The target was a DUF3168 domain-containing protein from Candidatus Bathyarchaeota, possibly a single domain of a longer chain. The binding site lay across a sheet of strands and the adjoining loops. The binder was a helical minibinder of 86 residues. None of the designs was made or assayed, and all structures and effects on binding were computed.

Target sequence: MYKEIVEKILNLLQADATLSQTVKKWYFGFPPNPTQFPYIAVKFRGSRVRVETSYKERYEMDFEILVVDASMKEDDAEKSVMSLVETIDNVLDGNPTLDGLVDDSHISEVASETTLTEKGGVMVGALIMFTCFKTQI

Starting binder sequence: SRERRERRRERIEEIEEIIEELKELIRRSSSLRFKLKVRLVIDALRGLIDRIKDVDDDDEDEDEANERAFRALKARADELFEEARQ

Folding the sequences together gives this model.
């Protein structure tokens, strides 16, 4: 179940024309050695299960979507990451059931950070918490 | 020279050790923002390893630039280690 949801998120994002033309690398899980920017990675974070009856369970599942870009130009990486996050939001808002794989979903948190690179440029990242809900009978 | 090549190798090993310590901070943290801060420093340190590996044997100016970058990134990593103690 969790593996299929990660793969589904990646497939939906890769199907978007803007993301597929812009993003250089896609990762299942967070990369140990990213080599190209921008990149997007999706990772399962954890789940909570509540048993509602002896035969009915409710899952709340958290996934992390990481977006990273780098640029030598002052504002370019920040604008790029902001645009990628907005596009990710639009794609996922347009398919809250992930084509019926889950009952509902939403973005529950977004964080953004910046650091200097080894070349004196700027590296910007955003980390999106994406929560999915499913009742299993 | 041989001495410069050995210094580069030793620096790469030191950077790899810092990266492993930073990965441990990610494992221990529940803070989305803190994990992101650490991830970006790891990515920058990986870029520095690649840059050190690409330097020409006789390019002292590039070696010095890489050392300045290392000191800056290590200082940033040290700030994150300190933040984790709080």
């Amino acid at each position: 179940m969790y593996k299929e949801i990660v793969e589904k998120i990646l497939n939906l994002l890769q199907a978007d024309a803007t993301l597929s033309q812009t993003v250089k690398k896609w990762y299942f899980g967070f990369p140990p050695n990213p080599t190209q920017f921008p990149y997007i990675a999706v990772k399962f974070r954890g789940s909570r299960v509540r048993v509602e009856t002896s035969y009915k369970e409710r899952y709340e599942m958290d996934f992390e979507i990481l977006v990273v870009d780098a640029s030598m130009k002052e504002d370019d990486a920040e604008k790029s990451v902001m645009s990628l996050v907005e596009t990710i939001d639009n794609v996922l808002d347009g398919n809250p059931t992930l084509d019926g794989l889950v009952d509902d979903s939403h973005i529950s948190e977004v964080a953004s950070e910046t650091t200097l690179t080894e070349k004196g440029g700027v590296m910007v990242g955003a980390l999106i918490m994406f929560t999915c809900f499913k009742t299993q009978i | 020279s041989r001495e410069r090549r050995e210094r580069r190798r030793e620096r790469i090993e030191e950077i790899e050790e810092i990266i492993e310590e930073l990965k441990e901070l990610i494992r221990r943290s529940s803070s989305l923002r803190f994990k992101l801060k650490v991830r970006l420093v790891i990515d920058a340190l990986r870029g520095l390893i690649d840059r050190i590996k690409d330097v020409d044997d006789d390019d002292e100016d590039e070696d010095e630039a890489n050392e300045r970058a290392f000191r800056a990134l290590k200082a940033r990593a040290d700030e994150l280690f300190e933040e984790a103690r709080q």

The binder's second helix initially laid Leu32, Leu36 and Leu40 along the target's sheet, between the strand running from Glu109 to Thr117 and the one from Met123 to Met129. Further along the helix, Asp43 and Arg46 faced the target loop around Pro34. Each round altered the baseline, meaning the best design so far, and was compared with it.

The first round changed Ala44 to Lys, which was predicted to be tolerated. The alanine had only grazed target Leu116, Glu118 and Met123, whereas the lysine formed a salt bridge with Glu109. The binder had adopted a different pose, so this was not simply an addition to the old interface. The baseline was retained.

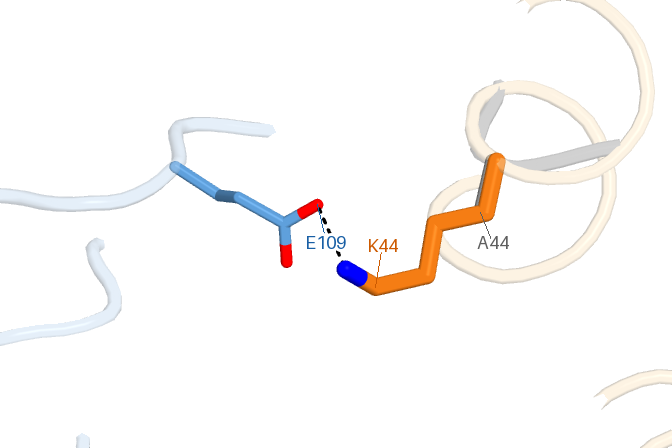
Ala44 to Lys near target Glu109, with the old binder laid onto the new pose, the old side chain in gray, the new one in orange and target residues in blue. Throughout, dashed lines are the polar contacts of just the one model drawn; a bond that most other predictions lack is treated as absent in the text.

Changing Leu32 to Lys together with Leu48 to Ala left predicted binding about the same. Lys32 kept the leucine's contacts with target Leu127 and Met129 and paired with Glu109, but came near the like charge of Arg45. Ala48 largely withdrew from target Glu118, which binder Leu73 now touched. Gains and losses may have balanced, and neither change was kept.

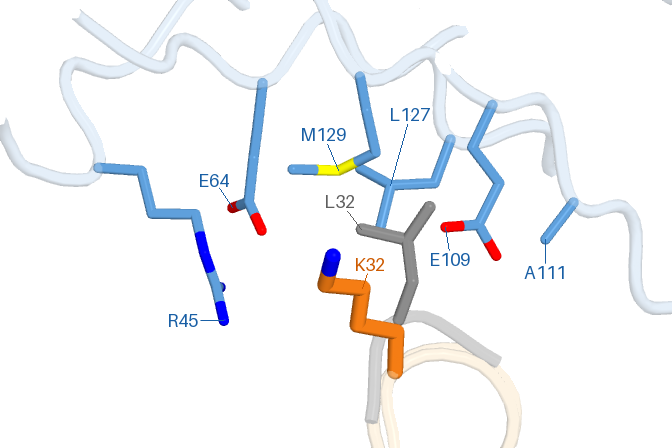
Leu32 to Lys among target Arg45, Glu64, Glu109, Ala111, Leu127 and Met129.

Arg33 to Phe was predicted to weaken binding. The arginine had rested against target Ala111, hydrogen-bonded to the backbone of Ser112 and formed a salt bridge with Glu113. Phenylalanine can supply neither polar interaction, which may explain why the variant could not be placed reliably.

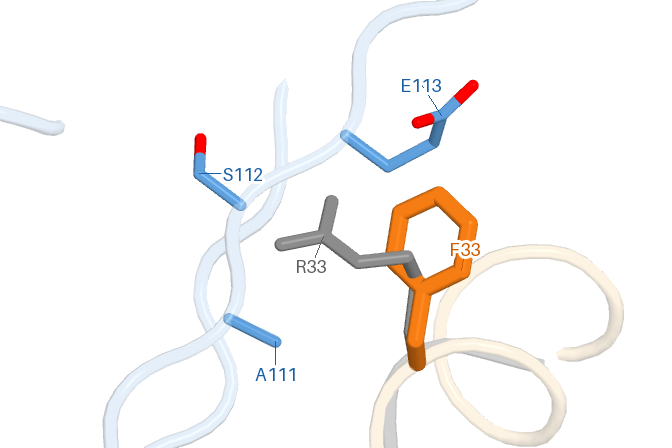
Arg33 to Phe beside target Ala111, Ser112 and Glu113.

The fourth round, Asp43 to Ile, was predicted to be highly advantageous. The aspartate had hydrogen-bonded to target Tyr39 while lying against the nonpolar Pro34 and Met123. Isoleucine gave up that bond, kept both nonpolar neighbours and reached Phe37. Burying a carboxylate is costly, and a hydrocarbon side chain probably suited this patch much better. Although some contacts elsewhere lapsed, including the salt bridge from binder Lys35 to target Glu64, this design became the baseline.

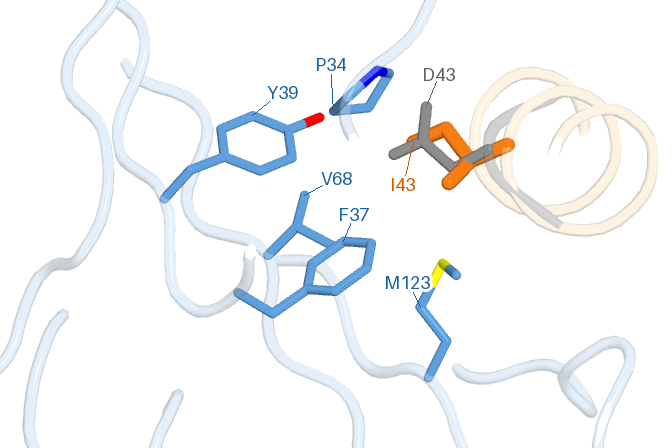
Asp43 to Ile with target Pro34, Phe37, Tyr39 and Met123.

Arg39 to Tyr, combined with Leu40 to Arg, was predicted to be severely damaging. Arg39 had leaned on target Phe30, and Leu40 had nestled among Val68, Glu113, Thr114, Thr115, Met123 and Gly125. The variant had no dependable pose. A charge in the leucine's enclosed position was a plausible cause, but the two changes could not be separated.

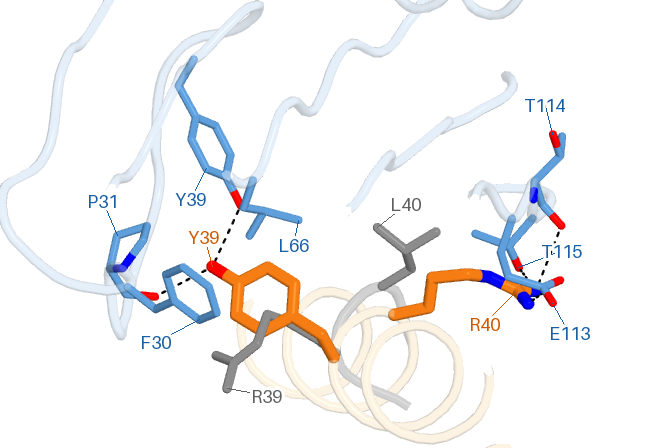
Arg39 to Tyr and Leu40 to Arg near target Phe30, Leu66, Glu113 and Thr115.

Lys37 to Arg had no clear effect on predicted binding. Both side chains lay against target Glu113, and the arginine added a salt bridge to it. Exposed ion pairs compete with water and often yield little, which may have been the case here. Lysine stayed.

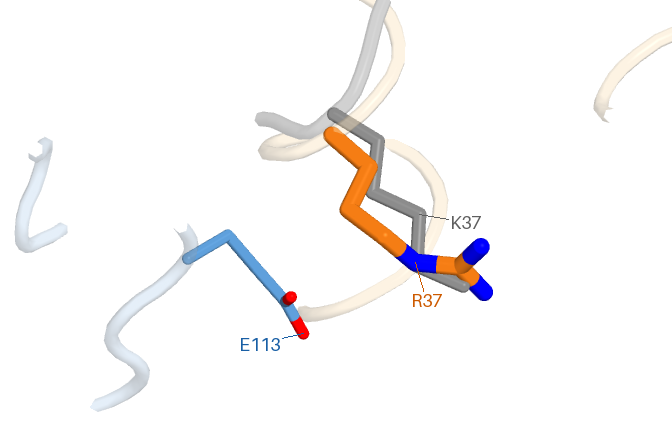
Lys37 to Arg beside target Glu113.

The seventh round paired Lys37 to Glu with Leu40 to Val and was predicted to weaken binding greatly. No trustworthy arrangement of the complex emerged. Glutamate would bring a negative charge next to target Glu113, and the shorter valine might not reach the surface that leucine had covered. Either or both could have been responsible.

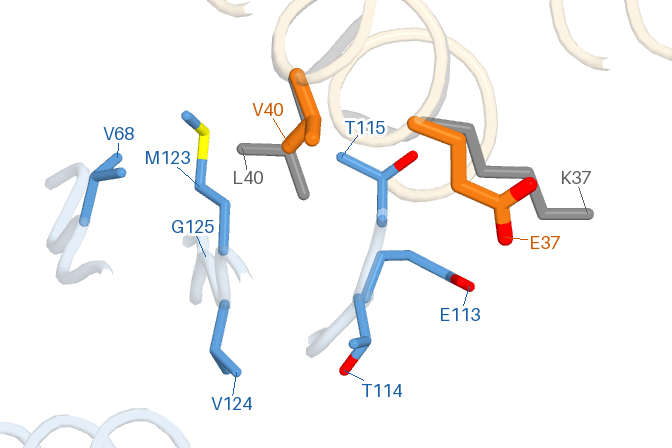
Lys37 to Glu and Leu40 to Val, laid onto the earlier design's pose, with target Val68, Glu113, Thr115 and Met123.

Asp50 to Tyr was predicted to be neutral. Neither residue made a persistent contact with the target, so the aromatic ring apparently had nothing to bury itself against. The change was not adopted.

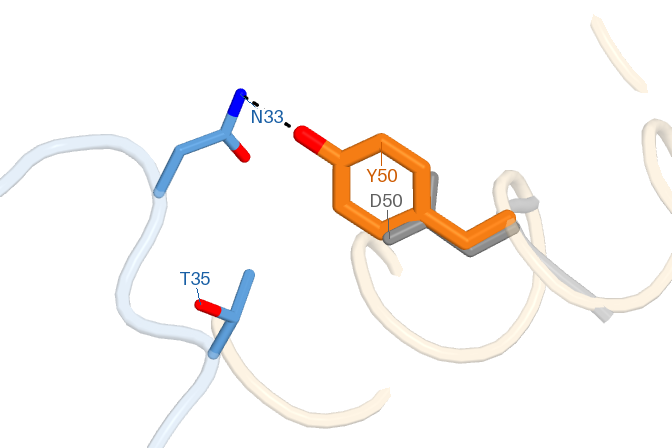
Asp50 to Tyr with target Asn33 and Thr35.

With Arg33 changed to Tyr, predicted binding weakened sharply. The ring touched target Ala111, but the salt bridge to Glu113 and the hydrogen bond to the Ser112 backbone were gone. Taken with the phenylalanine result, this suggested that aromatic bulk could not replace arginine's charge and hydrogen bonding at this edge of the sheet.

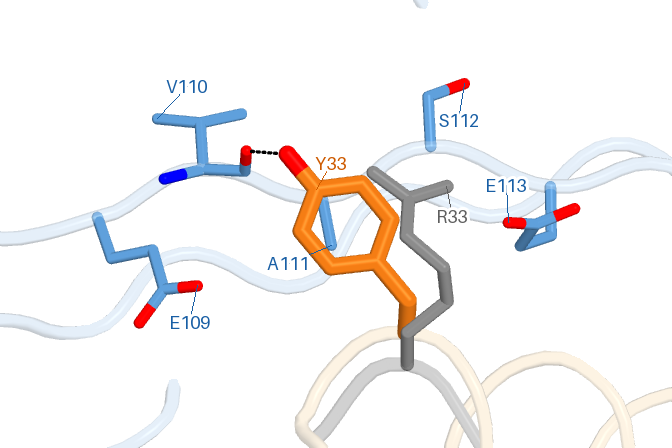
Arg33 to Tyr along the target strand from Glu109 to Glu113.

The tenth round, Arg39 to Ser, was predicted to be damaging. Arginine had lain against the ring of target Phe30, while serine made no lasting contact. The long side chain therefore seemed useful for covering an aromatic surface, even without a salt bridge.

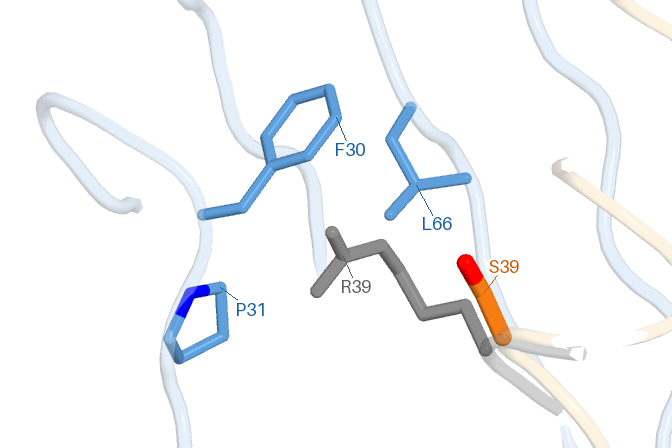
Arg39 to Ser near target Phe30, Pro31 and Leu66.

Together, Arg33 to Lys and Ala44 to Tyr were predicted to weaken binding substantially. Lys33 preserved the salt bridge to target Glu113 but lost Ala111 and the Ser112 backbone. Tyr44 met Thr115, Thr117 and Met123 and hydrogen-bonded to the Thr115 backbone. Meanwhile, binder Leu40 lost touch with target Val68, Thr114 and Gly125. The tyrosine may have propped the helix away from the sheet, although the lysine's share of the loss remained unknown.

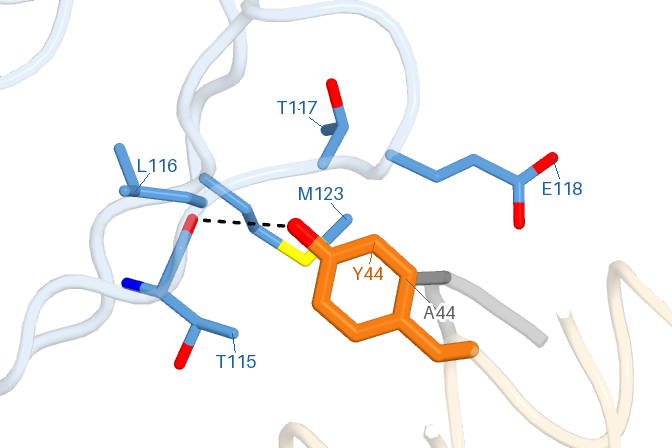
Ala44 to Tyr with target Thr115, Thr117, Glu118 and Met123.

Arg46 to Ala was predicted to be tolerated. The arginine's hydrogen bond to the backbone of target Pro32 disappeared, along with most of its contact with Asn33. Binder Asp50 took up a hydrogen bond to Asn33 and Lys35 regained Glu64, perhaps in compensation. The baseline kept its arginine.

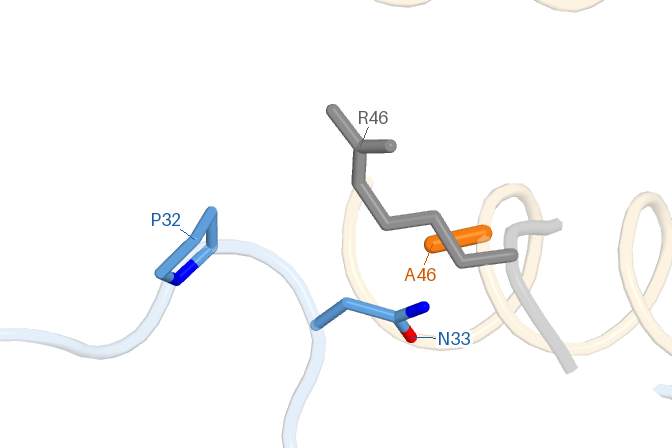
Arg46 to Ala beside target Pro32 and Asn33.

For Leu40 to Met, the prediction was a large weakening of binding. Methionine kept most of the leucine's neighbours and added target Val124, but no longer reached Val68. So modest a shift did not readily explain the size of the effect. The position may depend on leucine's branched shape, and a more flexible chain would also cost more to immobilize.

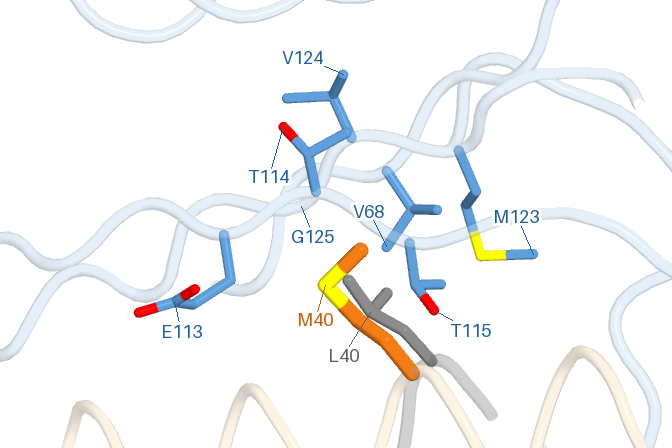
Leu40 to Met among target Val68, Thr115, Met123, Val124 and Gly125.

In the fourteenth round, Gly47 to His was predicted to strengthen binding. Glycine had scarcely brushed target Glu118. Histidine lay against both Glu118 and Phe37 and hydrogen-bonded to the backbone of Pro34, so its polar ring appeared to fill a gap between two loops. Replacing glycine may also have steadied the helix. Binder Asp50 bonded to target Asn33, the Lys35 salt bridge returned, and the design became the baseline.

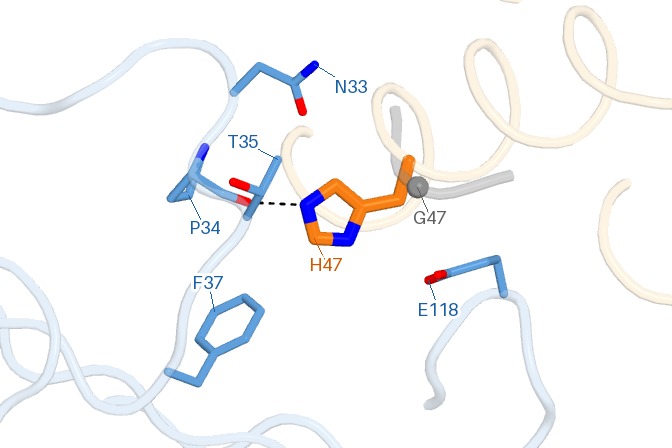
Gly47 to His with target Asn33, Pro34, Phe37 and Glu118.

Changing the new His47 to Gln was predicted to be damaging. Glutamine still touched target Glu118 but lost Phe37 and the bond to the Pro34 backbone. Since glutamine suits a helix well, histidine's advantage probably came from the fit of its ring rather than merely from the removal of glycine. Histidine was retained.

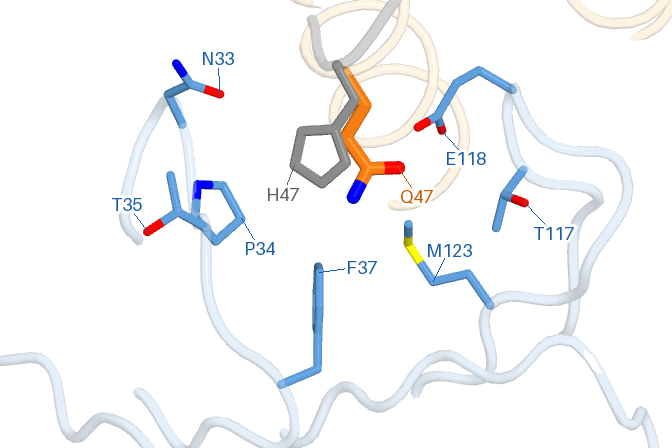
His47 to Gln with target Pro34, Phe37 and Glu118.

Ser30 to Arg made little difference to predicted binding. From this binder loop, both residues had only marginal contact with target Arg45, presumably too little for the added like charge to matter. The baseline stood.

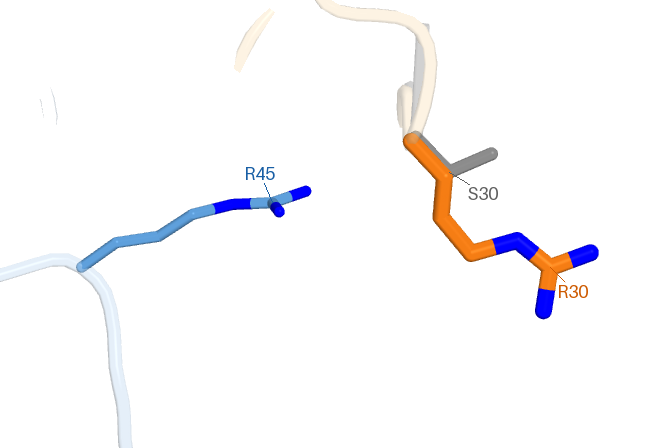
Ser30 to Arg near target Arg45.

The combination of Lys35 to Arg and Arg76 to Gln was predicted to be advantageous. Arg35 behaved much like the lysine, pairing with target Glu64 while lying near Arg45. On the third helix, Arg76 had hardly reached target Thr114 and Thr115, whereas Gln76 settled against Thr115 and hydrogen-bonded to it. Elsewhere, binder Lys37 engaged target Glu113 and the Thr114 backbone, and Leu32 reached Val110, while Arg33 lost its bond to Ser112. Neither change could be credited alone, and both entered the baseline.

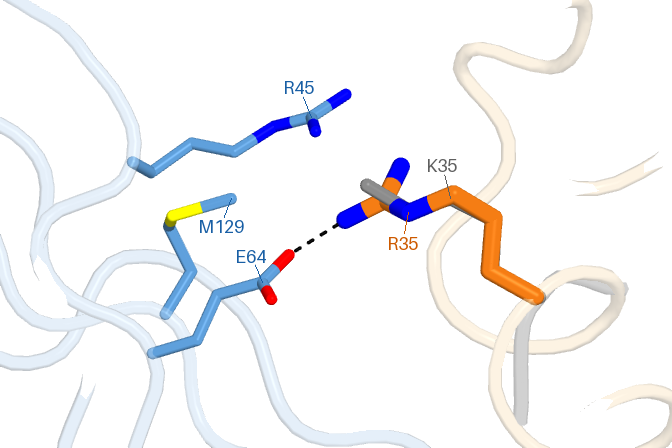
Lys35 to Arg with target Arg45, Glu64 and Met129.

Ile43 to Val was predicted to be tolerated. Valine maintained the contacts with target Pro34 and Met123, consistent with a patch that preferred a nonpolar residue without demanding isoleucine's extra carbon. With no clear gain, isoleucine remained.

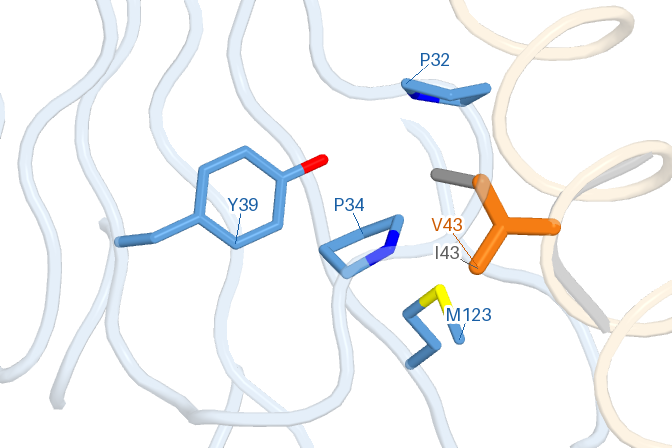
Ile43 to Val with target Pro32, Pro34, Tyr39 and Met123.

The best design overall came from the seventeenth round and carried Lys35 to Arg, Asp43 to Ile, Gly47 to His and Arg76 to Gln. Its interface was modelled with confidence, and it was predicted to bind far better than the starting design.

Final binder sequence: SRERRERRRERIEEIEEIIEELKELIRRSSSLRFRLKVRLVIIALRHLIDRIKDVDDDDEDEDEANERAFRALKAQADELFEEARQ

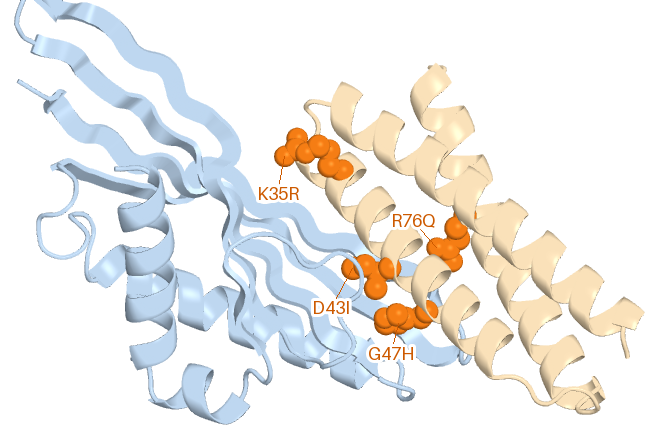
The final complex, with the target in pale blue, the binder in pale orange and the side chains that differ from the start as orange spheres.

For this target, the predictions favored a helix laying Leu32, Leu36 and Leu40 along the sheet. Leu40 appeared especially exacting, since even methionine was a poor substitute, while Leu36 was never varied. Toward the target's loops, they favored a branched nonpolar residue at binder position 43 against Pro34 and Met123, histidine at 47 between Phe37 and Glu118, and arginine at 39 over Phe30. Along the acidic edge of the sheet, the preferred arrangement placed binder Arg33 and a basic residue at 37 beside target Glu113. Arg35 facing target Glu64 and Gln76 facing Thr115 were favored as a pair. Binder positions 30, 46 and 50 accepted the substitutions tried.

The predictions argued against an aromatic residue at binder position 33, serine at 39, aspartate at 43, and glycine or glutamine at 47. With less certainty, because each came with a second change, they also disfavored lysine at 33, glutamate at 37, tyrosine at 39 or 44, and arginine or valine at 40.